# Design review: a minibinder for a Perkinsus olseni phosphatase-domain protein

The starting design is a helical minibinder of 94 residues, modelled against a tyrosine specific protein phosphatases domain-containing protein from Perkinsus olseni. The target sequence may represent just one domain of that protein.

Target: MTGDTGRAAFLAEKNPRFVPAPKGLPGRLCLWHFPSKQQLVYSREVERCDVVVTLQGVNEQRQMEMIPKSCSALGMEWVQVDFWACYHRHSGNSAGHERLVALFDSLIELLRAGRSILIHCAAGVHRTGMCVYGLLRRLGLPSDETLEYIKVLRPITYLHCGMQRFNEMEERCVAWGFDAANK

Starting design: SMTEEERVERVRRRAANMNHKEAMEYLVDGADIAASLRERLYILKRMVEEASTPEQRSLTEIYLQIGIDMARDMGEDELKARYEELMRRIKRKR

Here is the predicted structure of the unmutated complex.
């Protein structure tokens, strides 16, 4: 997708859209940007979303305050993980990486239980794209199928996260042992 | 620790010393982790100036629309109007 095609896809994105999980899992996934209050209502009441995952960190906490309040009022579980704090290595940040792998495992269990999950950050592009890449690799999809699935999930995320970031995340997944033996 | 205004000014100064492609990539990184609507607004003002490709304009419009929606939800009428003005500006560059 190019810039004009990416803009057209964004303008068509009025509400969160949930896509069936791969590998026959009964759950669903949505990649989204920072949701409005109305989009959280739509997610719960129309799409039957069960879980909202916020990948923004403590330096963004004022922006996020609406999310847990809305989730509580709507009966959705709210999960918050500072993706960049966990991902970026500072003095051998193995605990942060373990936290991300644990997140992937917990989301896979939710998908196996038939839950619908919305994953977002600010624009739903960089952190969201890298997070879902790791999730799908942990689930056992190879790199090419992971990228094809992300295109289906949210074309804007695929386009603007960029192959450099996806390739960096693939290196992480290999280092984490997500090759053929991750099952 | 740095104030919001100090963080924004650091990003602007670094971007001012780069070519257009480098500046836009750096500004996008700053917008991604901006701590507030006001911080993101200042970065997006520069992104509107620097955006020169359809892809760059598309990404800038995405952040602007998110900011408009956030400002509406937070009752920040002045910030909402400022985001809407930037949206009009980026659309005129087409």
């Amino acid at each position: 997708m190019t810039g004009d095609t990416g803009r057209a896809a964004f303008l068509a994105e009025k509400n969160p859209r949930f896509v069936p999980a791969p590998k026959g899992l009964p759950g669903r996934l949505c990649l989204w940007h920072f949701p409005s209050k109305q989009q959280l209502v739509y997610s719960r009441e129309v799409e039957r979303c069960d879980v909202v995952v916020t990948l923004q960190g403590v330096n963004e906490q004022r922006q996020m305050e609406m999310i847990p309040k809305s989730c509580s009022a709507l009966g959705m579980e709210w999960v918050q993980v500072d993706f960049w704090a966990c991902y970026h290595r500072h003095s051998g940040n193995s605990a942060g990486h373990e936290r991300l792998v644990a997140l992937f495992d917990s989301l896979i269990e939710l998908l196996r239980a038939g839950r619908s999950i919305l994953i977002h950050c600010a624009a739903g592009v960089h952190r969201t794209g890298m997070c879902v890449y790791g999730l799908l690799r942990r689930l056992g999809l190879p790199s090419d199928e992971t990228l094809e699935y992300i295109k289906v999930l949210r074309p804007i995320t695929y386009l603007h996260c960029g192959m450099q970031r996806f390739n960096e995340m693939e290196e992480r997944c290999v280092a984490w042992g997500f090759d053929a033996a991750n099952k | 620790s740095m104030t919001e205004e100090e963080r924004v000014e650091r990003v602007r100064r670094r971007a001012a010393n780069m070519n257009h492609k480098e500046a836009m990539e750096y500004l996008v990184d700053g917008a991604d982790i901006a701590a507030s609507l006001r911080e993101r607004l200042y970065i997006l003002k520069r992104m509107v100036e620097e955006a020169s490709t359809p892809e760059q304009r598309s990404l800038t419009e995405i952040y602007l629309q998110i900011g408009i929606d956030m400002a509406r939800d937070m009752g920040e009428d002045e910030l909402k109007a400022r985001y809407e003005e930037l949206m009009r500006r980026i659309k005129r560059k087409r």

The binder lays helix 4 along the target, with its I62 against target F10, Y63 against target A123, I66 against target H33 and A123, and M70 against target F34 and Q63. From helix 2, binder D29 and D32 form salt bridges with target R165 and R127, respectively. Binder A34, A35 and R40 hydrogen-bond to target Q63.

All structures and binding effects here are computed, not measured. Each mutant is built on, and compared with, the best design so far, called the template.

## 1. Position 66

The edit is I to N at position 66, in helix 4, where the isoleucine rests against target H33 and A123. Computationally, this mutant binds far less favorably than the template. It cannot be placed reliably on the target. With the rest of the binder unchanged, a polar amide probably cannot make up for the lost nonpolar contact.

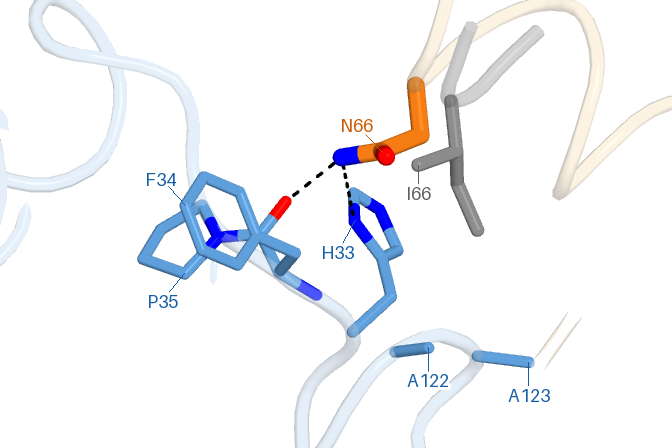
I to N at position 66 near target H33, F34, A122 and A123, with the old side chain gray, the new one orange and target residues blue. In every panel, a dashed line is a polar contact in that particular model; the description keeps to bonds found in a majority of the models.

## 2. Positions 58 and 59

The edits are S to R at position 58 and L to I at position 59, both in helix 4. The serine touches target G3 and R7, hydrogen-bonding to the latter's backbone, while the leucine meets target H160. The mutant is expected to fall far short of the template in binding, and its placement is uncertain. A long, positive side chain may be unwelcome beside target R7, but the differently branched isoleucine could also be responsible.

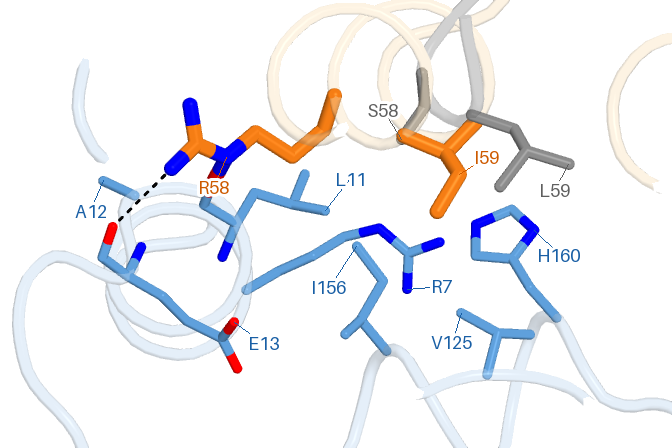
S to R at position 58 and L to I at position 59, with target R7, L11, I156 and H160.

## 3. Positions 35 and 70

This mutant combines A to G at position 35, in a loop, with M to W at position 70, in helix 4. The alanine makes a backbone hydrogen bond with target Q63, and the methionine lies against target F34 and Q63. Predicted affinity is severely compromised. No dependable binding geometry emerges. Tryptophan may be too bulky for the space, or glycine may loosen the loop, and the two effects cannot be separated.

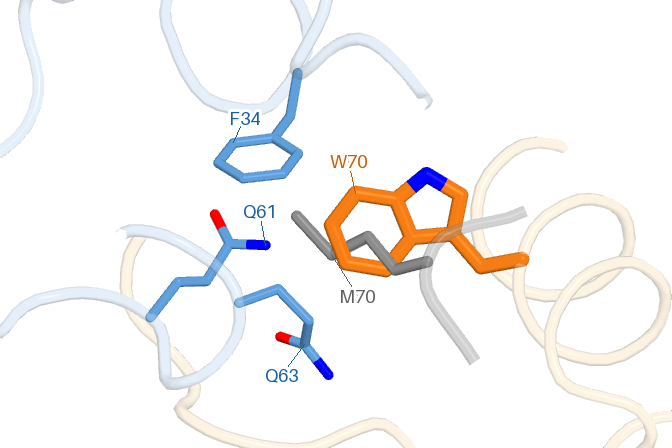
M to W at position 70, beside target F34, Q61 and Q63.

## 4. Position 40

The edit is R to Q at position 40, in helix 3, where the arginine hydrogen-bonds to target Q63. The mutant probably binds much less strongly. The shorter glutamine keeps no lasting contact with the target. Binder A34 and A35 also lose their bonds to target Q63, and binder D32 its bond to target W84, although binder M74 now touches target Q63. The arginine seems to support a wider polar network in this pose.

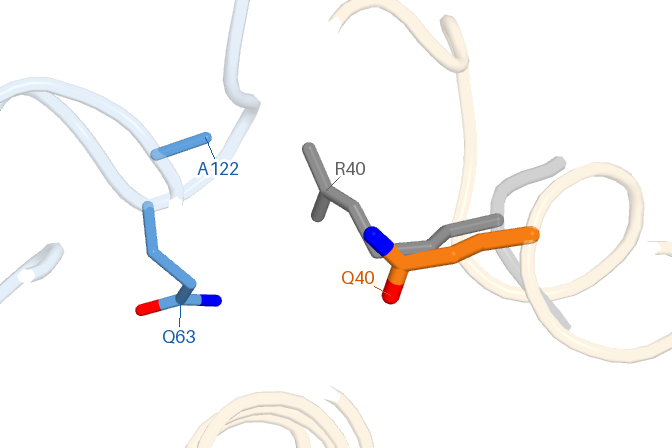
R to Q at position 40, with target Q63 and A122.

## 5. Positions 33 and 62

The edits are I to S at position 33, in helix 2, and I to S at position 62, in helix 4. The first isoleucine only grazes target N59, E60, W84 and R127, while the second leans on target F10. The predicted better binder is the template, by a wide margin. The mutant finds no trustworthy position on the target. Losing nonpolar bulk could harm the interface or the binder's fold, and either edit may be the cause.

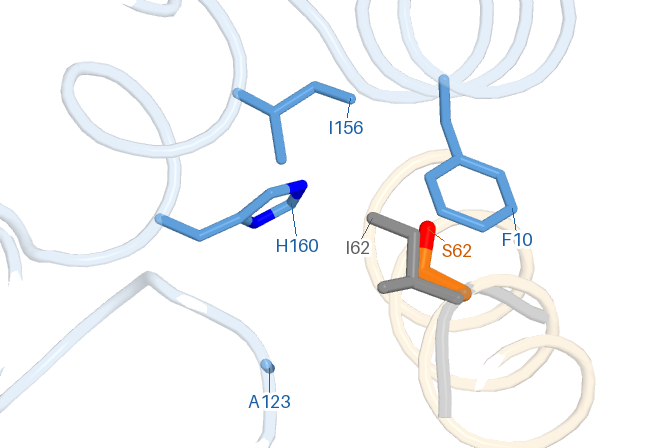
I to S at position 62 near target F10, A123, I156 and H160, with the mutant overlaid on the earlier design's pose.

## 6. Position 24

The edit is M to F at position 24, in helix 2, where the methionine has no consistent contact with the target. Set against the template, the mutant shows superior modelled binding, and it becomes the new template. The phenylalanine makes no lasting contact either, and binder S58 loses touch with target G3, so the contacts do not explain the gain. The ring might help the binder's own helices fit together.

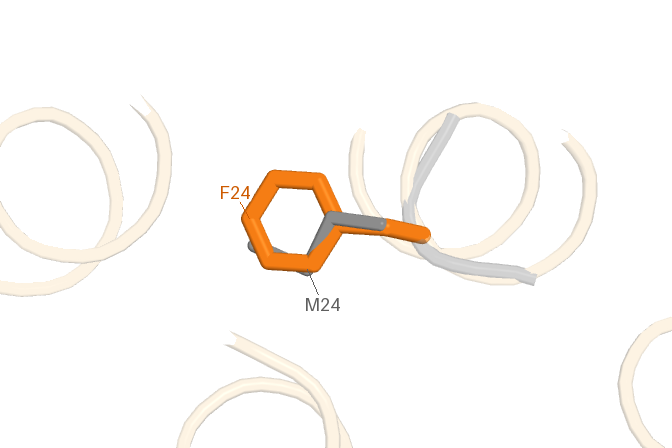
M to F at position 24, with no target residue near enough to be drawn.

## 7. Position 66

The edit is I to F at position 66, replacing the isoleucine that sits against target H33 and A123. In the computation, this mutant binds more favorably than the template, and F66 is carried forward alongside F24. The ring keeps those partners and also reaches target F34 and A122. Its broader coverage of these loops apparently outweighs losses nearby, where binder E61 stops pressing against target R7, and binder I62 and Q65 leave target F10.

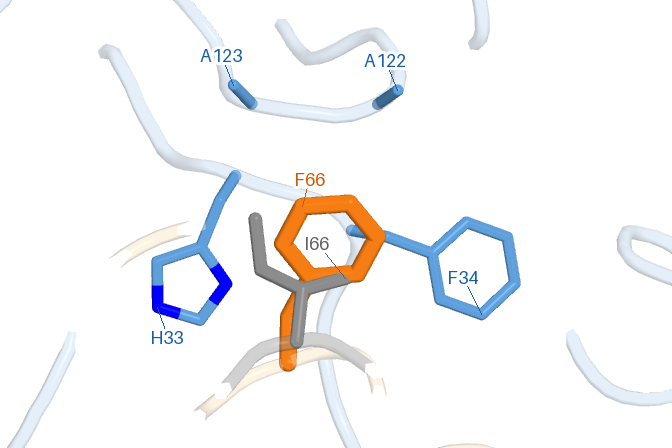
I to F at position 66, among target H33, F34, A122 and A123.

## 8. Position 66

The edit is F to N at position 66, where the ring spans target H33, F34, A122 and A123. Given this edit, binding is expected to fall well below the template's. As in mutant 1, the binder cannot be positioned with confidence. In this setting, asparagine seems to give up the nonpolar surface without finding polar partners in return.

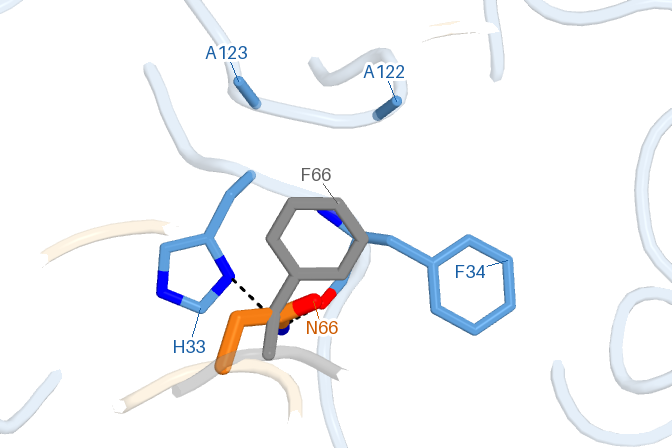
F to N at position 66, with target H33, F34, A122 and A123.

## 9. Position 58

The edit is S to W at position 58, in helix 4, where the template's serine no longer holds a regular contact with the target. Computed affinity drops sharply. The mutant has no well-defined placement. Tryptophan may crowd the nearby start of the target chain, which would suggest that a residue can lack contacts and still have little room to grow.

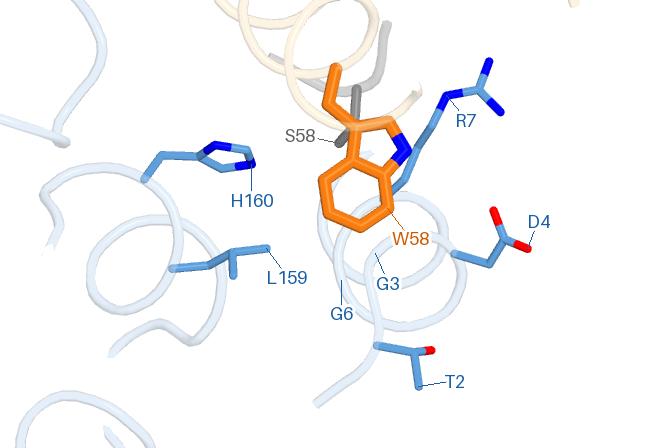
S to W at position 58, near target G3, D4, R7 and H160.

## 10. Positions 54 and 66

The edits are P to E at position 54 and F to N at position 66, both in helix 4. The proline has no persistent target contact, while the phenylalanine covers target H33, F34, A122 and A123. The mutant is likely to bind far less strongly, and its position on the target is unresolved. The asparagine alone does similar damage in mutant 8, so this shows only that the glutamate does not rescue it.

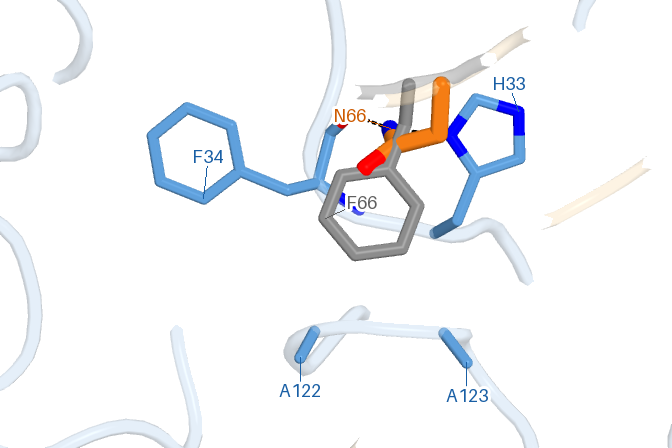
F to N at position 66, shown against target H33, F34, A122 and A123.

## 11. Positions 54 and 58

This mutant pairs P to L at position 54 with S to N at position 58. Neither template residue stays in contact with the target. Of the two designs, the template is predicted to be much the better binder. Yet the leucine touches target D4, and the asparagine meets target R7 and hydrogen-bonds to the backbone of target G3. These additions do not explain the loss. Engaging a possibly mobile chain end may earn little, and removing proline may alter the start of helix 4.

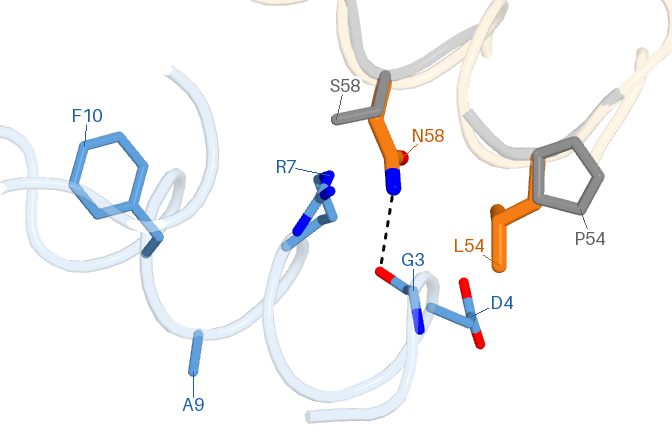
P to L at position 54 and S to N at position 58, with target G3, D4, R7 and F10.

## 12. Positions 34 and 66

The edits are A to G at position 34, in the loop after helix 2, and F to N at position 66. The alanine makes a backbone hydrogen bond with target Q63, and the phenylalanine lies across target H33, F34, A122 and A123. Modelled binding is superior to the template's, and both edits join F24 in the new template.

The binder shifts on the target. Its N66 now hydrogen-bonds to target H33 and the backbone of target F34, while its G34 just brushes target E60. Binder F24 reaches target H160, and binder V28 settles against target A123 and V125. Binder A35, R40 and M70 all let go of target Q63.

Only the glycine distinguishes this mutant from mutant 8, so it is what makes N66 workable. A more flexible loop plausibly allows a pose in which the amide finds partners. The glycine is untested without N66.

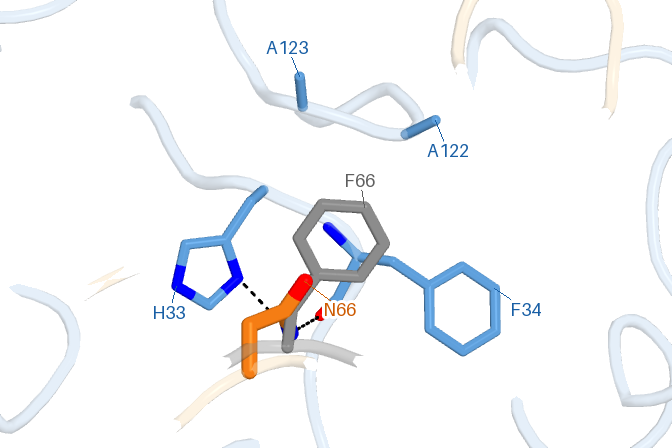
F to N at position 66, next to target H33, F34, A122 and A123.

## 13. Position 72

The edit is R to Q at position 72, in helix 4, where the arginine makes only glancing contact with target Q38. Computationally, the mutant compares very unfavorably with the template. The glutamine has no stable target contact, but so small a change hardly explains the result. The positive charge may matter within the binder, perhaps by balancing nearby acidic residues.

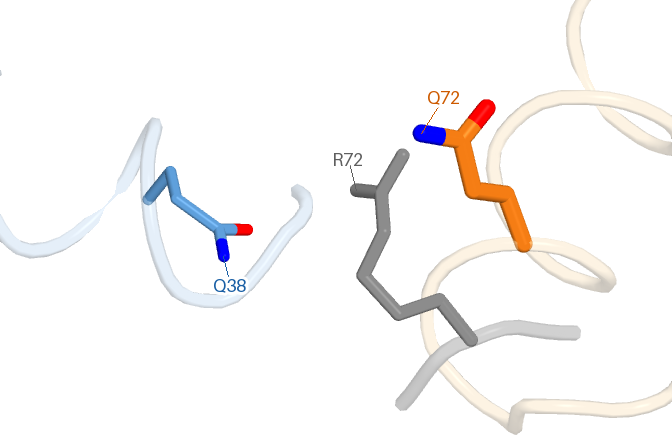
R to Q at position 72, beside target Q38.

## 14. Positions 62 and 73

The edits are I to H at position 62 and D to Y at position 73, both in helix 4. The isoleucine now rests against target E13, and the aspartate touches target K37 and hydrogen-bonds to its backbone. The mutant is expected to trail the template by a long way.

The histidine hydrogen-bonds to target H33 and the backbone of target E13, and touches target W32. The tyrosine keeps the bond to target K37 and adds contact with target S36 and M66, while binder I33 gains a backbone bond with target N59. The richer contacts leave the loss unexplained. Burying a polar ring or removing a negative charge near the lysine could each be costly.

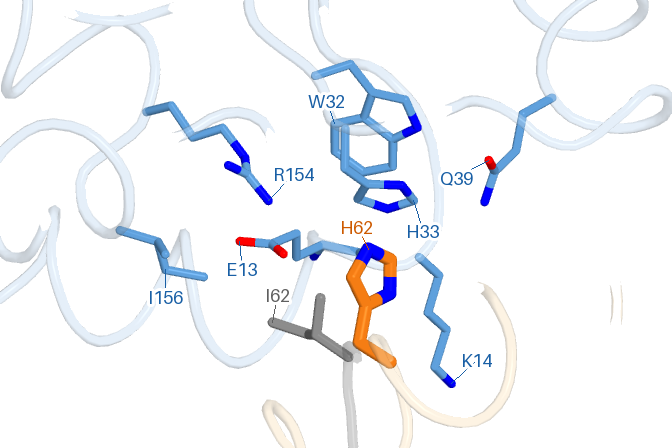
I to H at position 62, with target E13, W32, H33 and R154.

## 15. Position 74

The edit is M to Y at position 74, in helix 4, where the methionine lies against target R62 and Q63. Predicted affinity is essentially unaltered, so the template stays. The tyrosine keeps both partners and hydrogen-bonds to the backbone of target R62. Binder R40 gains a bond to target Q61, and binder E76 presses against target R62. These new bonds may do little more than replace bonds to water.

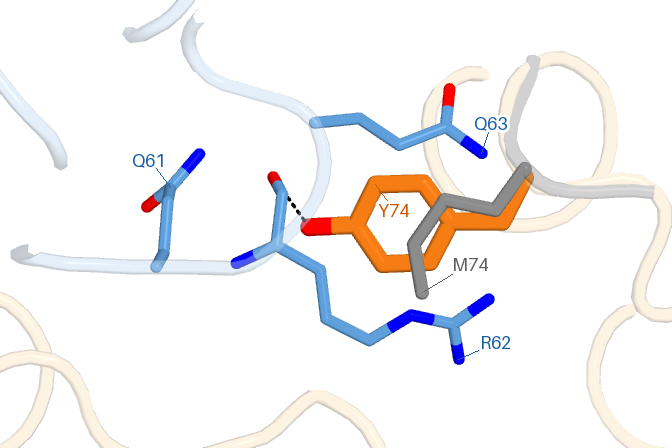
M to Y at position 74, near target Q61, R62 and Q63.

## 16. Positions 29 and 76

The edits are D to N at position 29, in helix 2, and E to Q at position 76, in a loop. The aspartate now only skims target H126 and R165, while the glutamate forms a salt bridge with target R62. The mutant probably binds about as strongly as the template, which is retained. The asparagine is just as marginal, and the glutamine gives up the salt bridge for a faint contact. Both charges appear dispensable, unless their effects cancel.

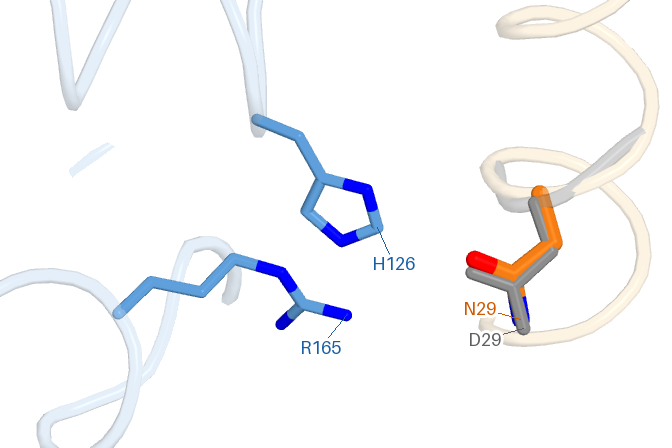
D to N at position 29, with target H126 and R165.

## What the predictions favor on this target

The best design overall is mutant 12, which carries M to F at position 24, A to G at position 34 and I to N at position 66. It is predicted to bind far better than the starting design, with a confidently modelled interface.

Final design: SMTEEERVERVRRRAANMNHKEAFEYLVDGADIGASLRERLYILKRMVEEASTPEQRSLTEIYLQNGIDMARDMGEDELKARYEELMRRIKRKR

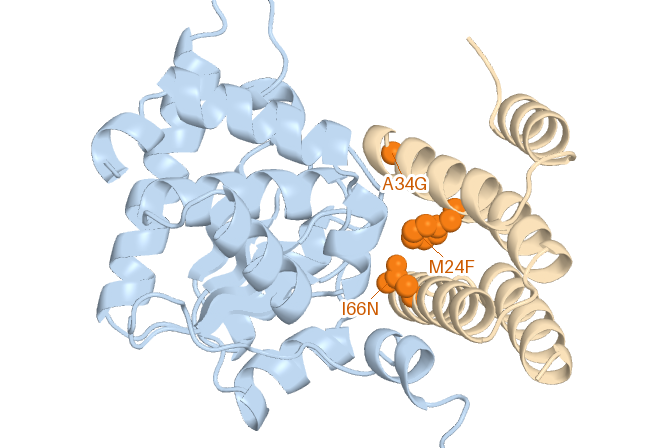
The whole final complex, with the target pale blue, the binder pale orange and side chains that differ from the start as orange spheres.

The predictions favor a binder that meets the target with helices 2 and 4. Nonpolar side chains cover much of the site: binder F24 and L59 at target H160, binder V28 at target A123 and V125, and binder M70 at target F34. Binder Y63 combines a ring against target H33 and A123 with hydrogen bonds to target R154 and the A123 backbone. Acidic binder D32 pairs with target R127, and binder D73 bonds to the backbone of target K37. These roles come from the modelled structure, and most are not tested singly.

Position 66, facing target H33 and F34, depends on the loop at position 34. With binder A34, the predictions favor phenylalanine over isoleucine and strongly disfavor asparagine. Asparagine paired with binder G34 does best, so those two edits belong together.

The predictions also favor keeping binder R72 and, at least in the starting pose, R40. Keeping a small residue at binder position 58 and a nonpolar one at 62 looks safest, though most of that evidence comes from paired edits. Binder positions 29, 74 and 76 appear to tolerate the changes tried. Avoid judging an edit by added contacts alone, since new ones toward the start of the target chain or around target R62 bring no predicted gain.